A phenylalanine that follows directly on a helical proline is the most distinctive residue of this site on an exonuclease from Bacteroidales. Nearby lie a second helix bearing arginine, phenylalanine and isoleucine, a strand with acidic side chains, and several loop residues.

The target sequence is: MTDFVAIDFETANTNLTSICAVGCVKVENGVITDRFYSLVKPVPNYFISRFTEIHGLSDKDVKGAPTFDALWPKLKEFIGELPLVAHNAPFDGGCLRSTLKYYGITQPENPFFLHP

The starting design, a 68-residue minibinder, is: MTLKEYVKEVKSKYGFGFAVAFLMYVEYLKNGDDDDDDEELEKLGFTPEEIERVKREARRAVELLRQQ

Co-folded model of the target and the binder:
Amino acid sequence: MTDFVAIDFETANTNLTSICAVGCVKVENGVITDRFYSLVKPVPNYFISRFTEIHGLSDKDVKGAPTFDALWPKLKEFIGELPLVAHNAPFDGGCLRSTLKYYGITQPENPFFLHP
Amino acid sequence: MTLKEYVKEVKSKYGFGFAVAFLMYVEYLKNGDDDDDDEELEKLGFTPEEIERVKREARRAVELLRQQ
């Protein structure tokens, strides 16, 4: 597999819907061709100190950030038809699935693989 | 090396979700809680195989940091 989008979600709290940041790297023919990053207003919007210690984000950082439904069209366009790859596919897949379900958005058909 | 620095390396290598689970289990090991976090980790989307990897890394980290 030579073409994919690597994706990592960061969450504010233990709810899988609490995405507060998304980072993506597009890889085509073994090289990085594009990057995507956005802060996200989490649902629910509160931060557990332990999570902030890991990613450095708090409620101040996401004050002006889009909600995930507002972000999704741009992210979907960035991903296109490429497979998604994550270090922990069940976690990152769960974040995406749960958050899209929360907003009533159709799940993408893109395959989701574990990063080797 | 501090635990904080170790967690950042874990995040870089295994991703944010793994780093969260790792830190939760490190805290469990340090506190001697009689409940482990398997059910909580499963709620966060981890498979049993991933939970075992988290636990292995956490035990290694606790041992390494204790020897400093």

All structures and binding effects described here are computed, and however reasonable they look, none has been measured. Every mutation is in the binder, and each mutant is compared with the reference, the best design so far. At the outset, binder F16 sits among target E10, T11, F51, I54, H55 and F91, while V20 and L23 of the same helix lie against target I54.

The first mutant, G45N, alters a loop glycine that only grazes target P90 and F91. It is expected to enhance affinity and becomes the reference. The asparagine rests on P90 and hydrogen-bonds to its backbone, probably securing the loop with an amide that glycine cannot offer.

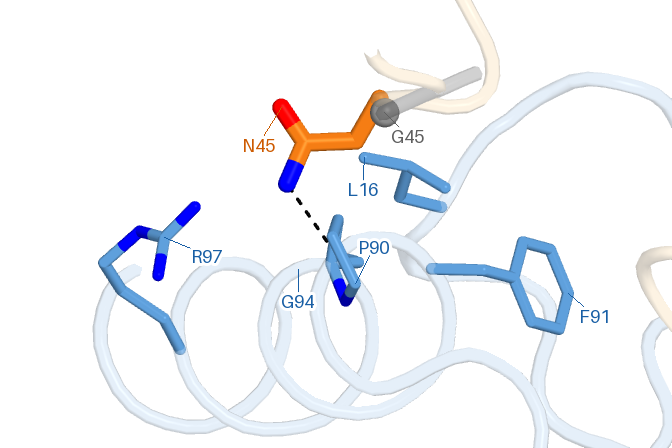
G45N near target P90 and F91, with the old side chain gray, the new one orange and target residues blue. Only one of the repeated predictions is pictured each time, with dashes for its possible hydrogen bonds; the discussion ignores those that don't recur across predictions.

In S12T/K13P/L44I, the original serine brushes target H87, the lysine's backbone hydrogen-bonds to that histidine, and the leucine lies against target F91. Affinity is expected to fall sharply, and no reliable pose emerges. Proline may distort the end of the first helix, although the two β-branched replacements could also contribute.

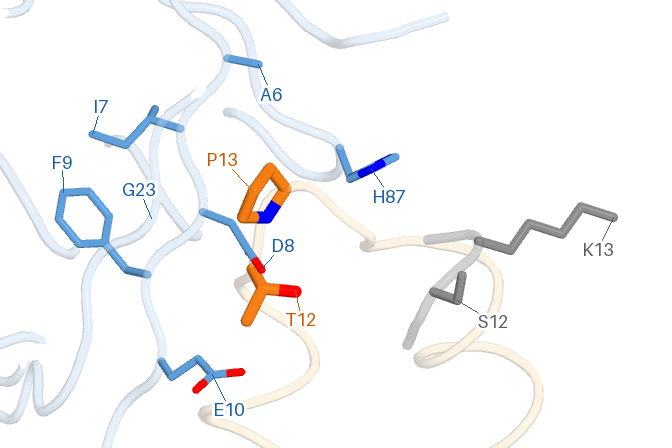
K13P and S12T overlaid on the reference pose, near target D8, E10 and H87.

E27D shortens a second-helix glutamate that forms a salt bridge with target R50. This mutation is expected to enhance affinity and is carried forward. The bridge persists, while binder V7 loses its packing with target I54, and binder M24 with R50. The less flexible aspartate may hold its charge in place more cheaply, but the contacts alone do not explain the gain.

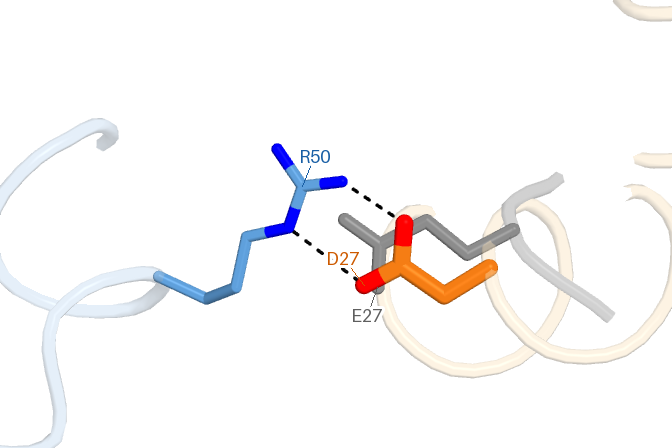
E27D beside target R50.

V7T/E40I/L44M changes a first-helix valine that skims target I54 and two third-helix residues, a glutamate with no lasting target contact and the leucine on target F91. Enhanced affinity is expected, so all three enter the reference. T7 and the unchanged binder A19 now meet target I54, I40 meets target T14, and M44 spans target T14, F51 and F91. Broader nonpolar coverage is a likely reason, though no single mutation can be credited.

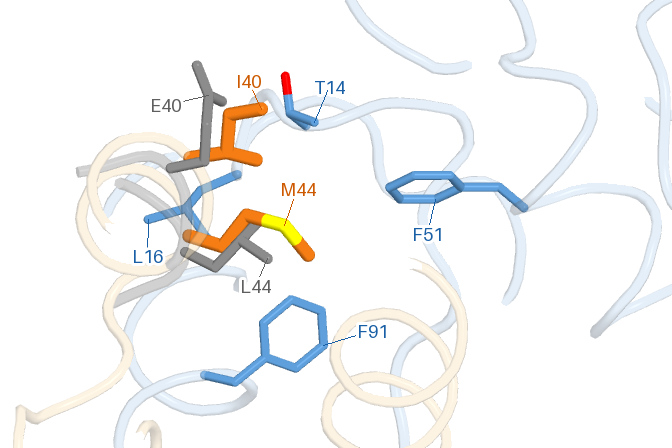
L44M and E40I near target T14, L16, F51 and F91.

Y28K replaces a second-helix tyrosine that has no steady contact with the target. Expected affinity is essentially unchanged, and the reference stands. The lysine also stays clear of the target, and the loss of binder I40's contact with target T14 appears to cost little.

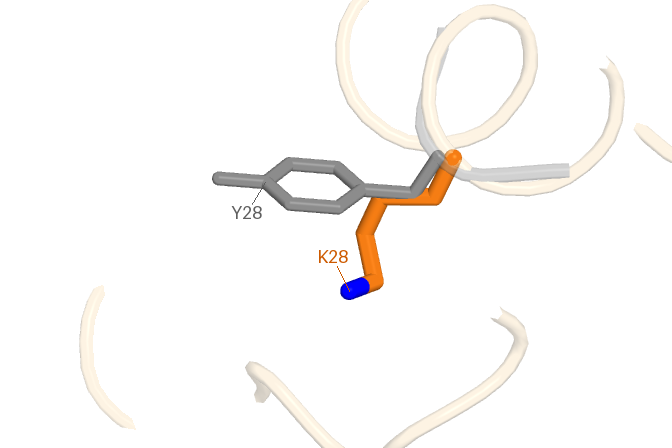
Y28K, with no target residue close enough to draw.

The mutant D37I/V54A alters the third and fourth helices at positions that likewise lack stable target contacts. The pair is expected to enhance affinity and is adopted. Neither new side chain engages the target, but binder K13 regains its backbone hydrogen bond to target H87, and binder M24 settles against target R50 and F51. The effect is presumably indirect, perhaps through the arrangement of the binder's helices.

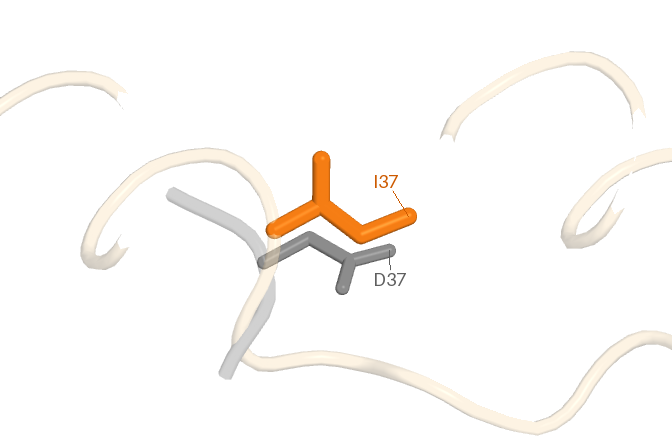
D37I, with no target residue within drawing range.

K8E/F16R/G17V changes a first-helix lysine that is clear of the target, a glycine in faint contact with target N88 and F91, and the phenylalanine between them, which now adds a backbone hydrogen bond to target D8 to its extensive packing. The mutant is expected to reduce affinity greatly and cannot be placed with confidence. Putting a charge among the target's F51, I54 and F91 is a plausible cause, though valine may also crowd its surroundings.

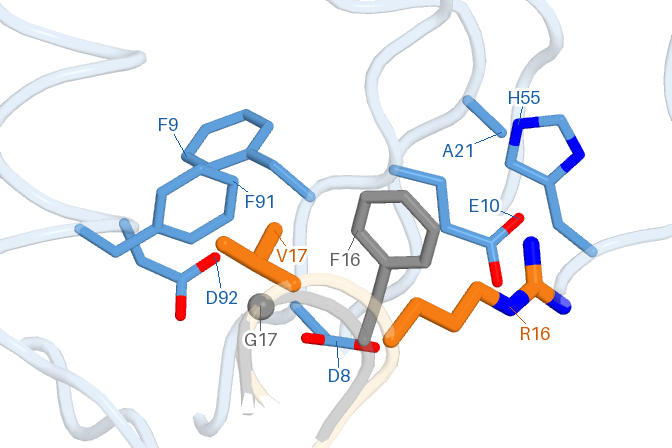
F16R and G17V superimposed on the reference pose, near target D8, E10, H55 and F91.

G17A/Y28K adds a methyl group to the glycine beside target N88 and F91 and again replaces the noncontacting tyrosine. A large reduction in affinity is expected. A17 presses on both target residues and K28 remains apart, while binder K13, F46 and E50 lose their contacts with target H87, F91 and P90, respectively. Since Y28K was neutral in an earlier reference, the fault may lie with the alanine or with the combination.

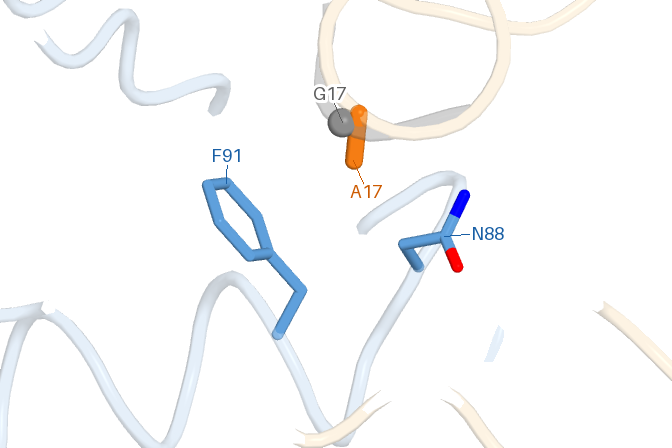
G17A beside target N88 and F91.

In G17A/N31D/E50L, the same glycine mutation accompanies changes to a second-helix asparagine that is clear of the target and a fourth-helix glutamate resting on target P90. Affinity is expected to stay about level, so the reference is kept. A17 again meets target N88 and F91, L50 lies against N88, and D31 finds no partner. The new packing may offset the loss of binder K13's bond to target H87 and binder M24's contact with target R50.

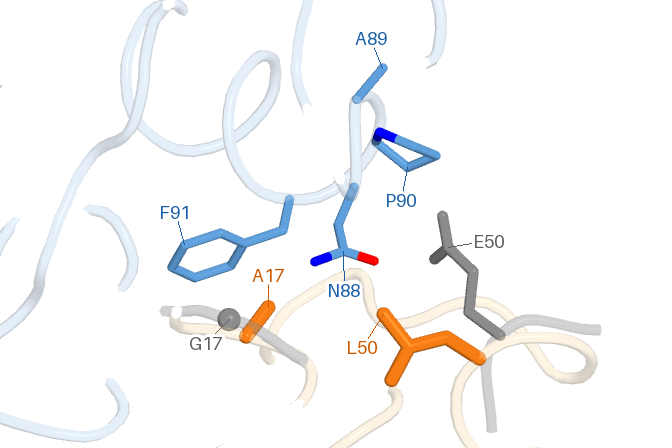
E50L and G17A near target N88, A89, P90 and F91.

T7R/M44G replaces a threonine that now only skirts target I54 and the methionine lying on target T14 and F51. It is expected to reduce affinity severely, and no dependable complex is modelled. Glycine removes a nonpolar side chain and tends to loosen helices, but the arginine may share responsibility.

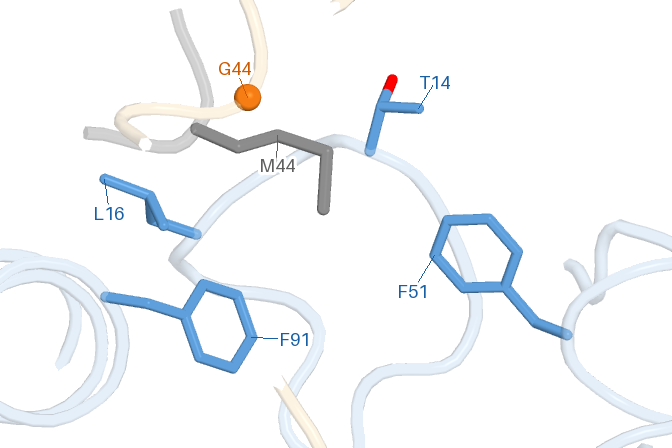
M44G laid onto the reference pose, near target T14, L16, F51 and F91.

N31D/D38E/E50L alters two noncontacting residues, in the second and third helices, along with the glutamate on target P90. No appreciable change in affinity is expected, and it is not adopted. D31 and E38 remain away from the target, L50 again lies on target N88, and binder M24 leaves target R50. Position 50 seems to accept either an acidic or a nonpolar side chain.

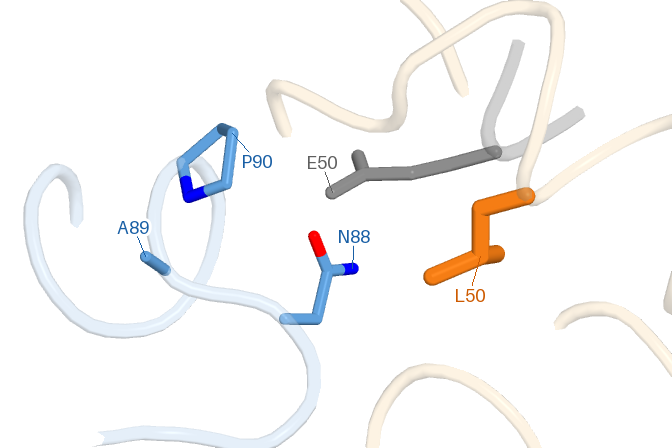
E50L beside target N88, A89 and P90.

G17A alone changes the glycine that lightly touches target N88 and F91. It is expected to leave affinity much as it is, and the glycine stays. Alanine packs against both residues and binder E50 gains a hydrogen bond to N88, yet the K13, F46 and E50 contacts lost in G17A/Y28K disappear here too. Those losses therefore do not explain that mutant's predicted decline, which seems to require the two mutations together.

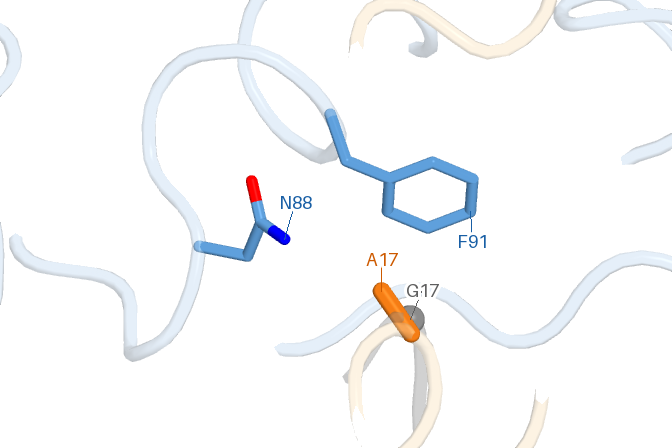
G17A alone, with target N88 and F91.

A19S/V20F/F46L changes an alanine on target I54, a valine on target F51 and I54, and a loop phenylalanine on target N88 and F91. Expected affinity drops steeply, with no trustworthy pose. Serine adds polarity to a nonpolar contact, phenylalanine may overfill the valine's space, and leucine gives up an aromatic ring; these effects cannot be separated.

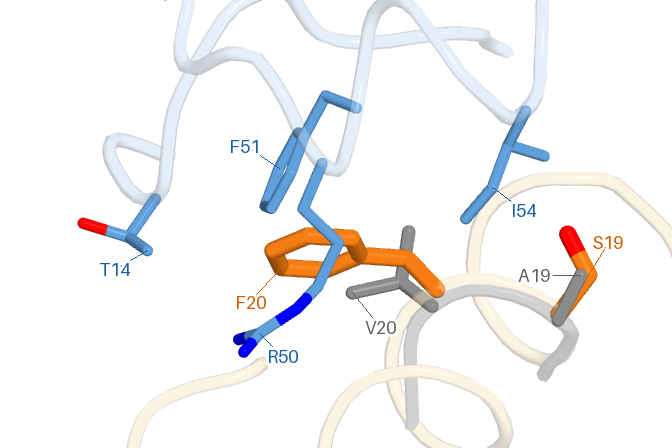
V20F and A19S placed on the reference pose, near target T14, R50, F51 and I54.

M44A trims the methionine that covers target T14 and F51. This single mutation is expected to reduce affinity markedly, and the binder's placement becomes uncertain. Because alanine favors helices, missing bulk is a likelier cause than a loosened backbone, which also fits the result with glycine.

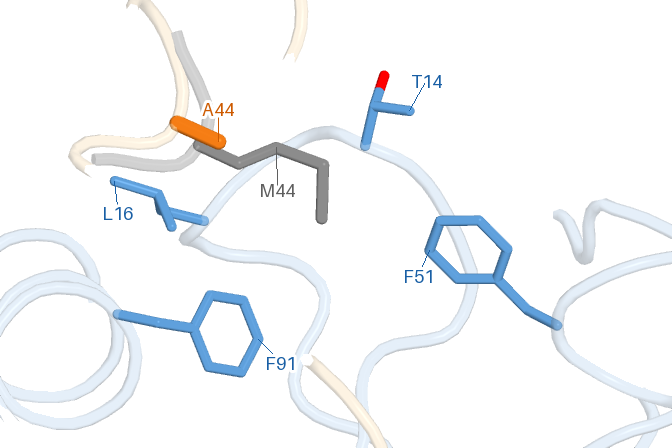
M44A overlaid on the reference pose, near target T14, L16, F51 and F91.

D27I exchanges the aspartate paired with target R50 for a branched hydrocarbon. Greatly reduced affinity is expected, and no convincing pose is found. Glutamate and aspartate both form the salt bridge and isoleucine cannot, suggesting that this position needs a negative charge.

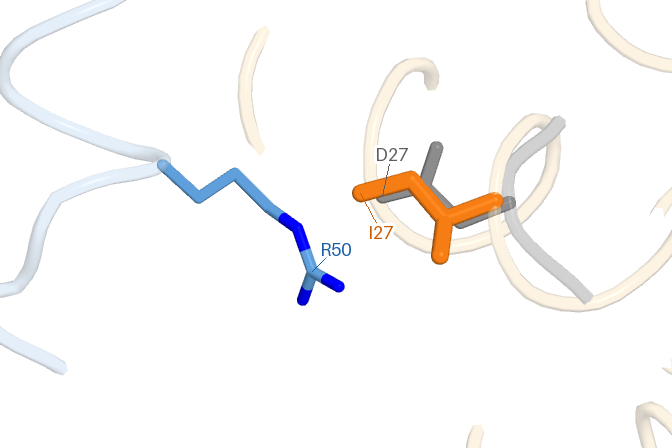
D27I superimposed on the reference pose, beside target R50.

Y14G removes a first-helix tyrosine that makes only a glancing contact with target H87. The mutation is expected to reduce affinity drastically and leaves no well-defined complex. So slight a contact does not account for this; the tyrosine may instead support the binder's fold just ahead of F16.

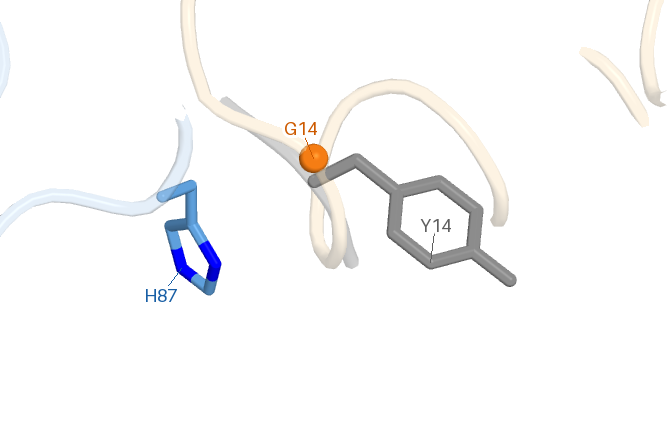
Y14G laid onto the reference pose, beside target H87.

The best design overall carries V7T/E27D/D37I/E40I/L44M/G45N/V54A. It has a confidently modelled interface and is expected to enhance affinity greatly relative to the start.

Its sequence is: MTLKEYTKEVKSKYGFGFAVAFLMYVDYLKNGDDDDIDEILEKMNFTPEEIERAKREARRAVELLRQQ

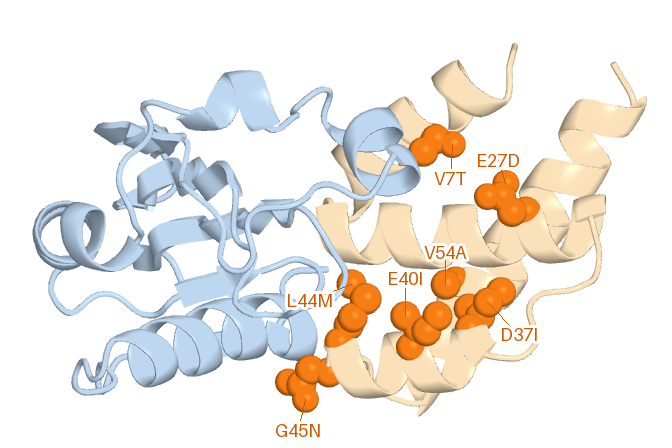
The final complex, with the target pale blue, the binder pale orange and side chains that differ from the start as orange spheres.

The predictions favor a binder that covers the target's F51, I54 and F91 with nonpolar side chains and makes polar contacts around them. Single mutations give the clearest guidance: an acid at binder position 27, preferably aspartate, for target R50; a large nonpolar residue such as methionine at 44 for target T14 and F51; asparagine at 45 for the backbone of target P90; and retention of tyrosine at 14. The modelled interface also rests on the binder's aromatic F16 and F46, its compact A19 and V20, and L23 and M24, with binder K11 bridging to target E10, although none of these is mutated alone.

The predictions disfavor shrinking binder position 44, replacing the acid at 27 with a hydrocarbon, or placing glycine at 14. Proline at 13, arginine at 16 and phenylalanine at 20 are suspect, but only on the evidence of combined mutants. Position 17 accepts glycine or alanine, yet pairing that alanine with lysine at 28 is expected to reduce affinity sharply, so mutations that seem harmless separately still need to be assessed together.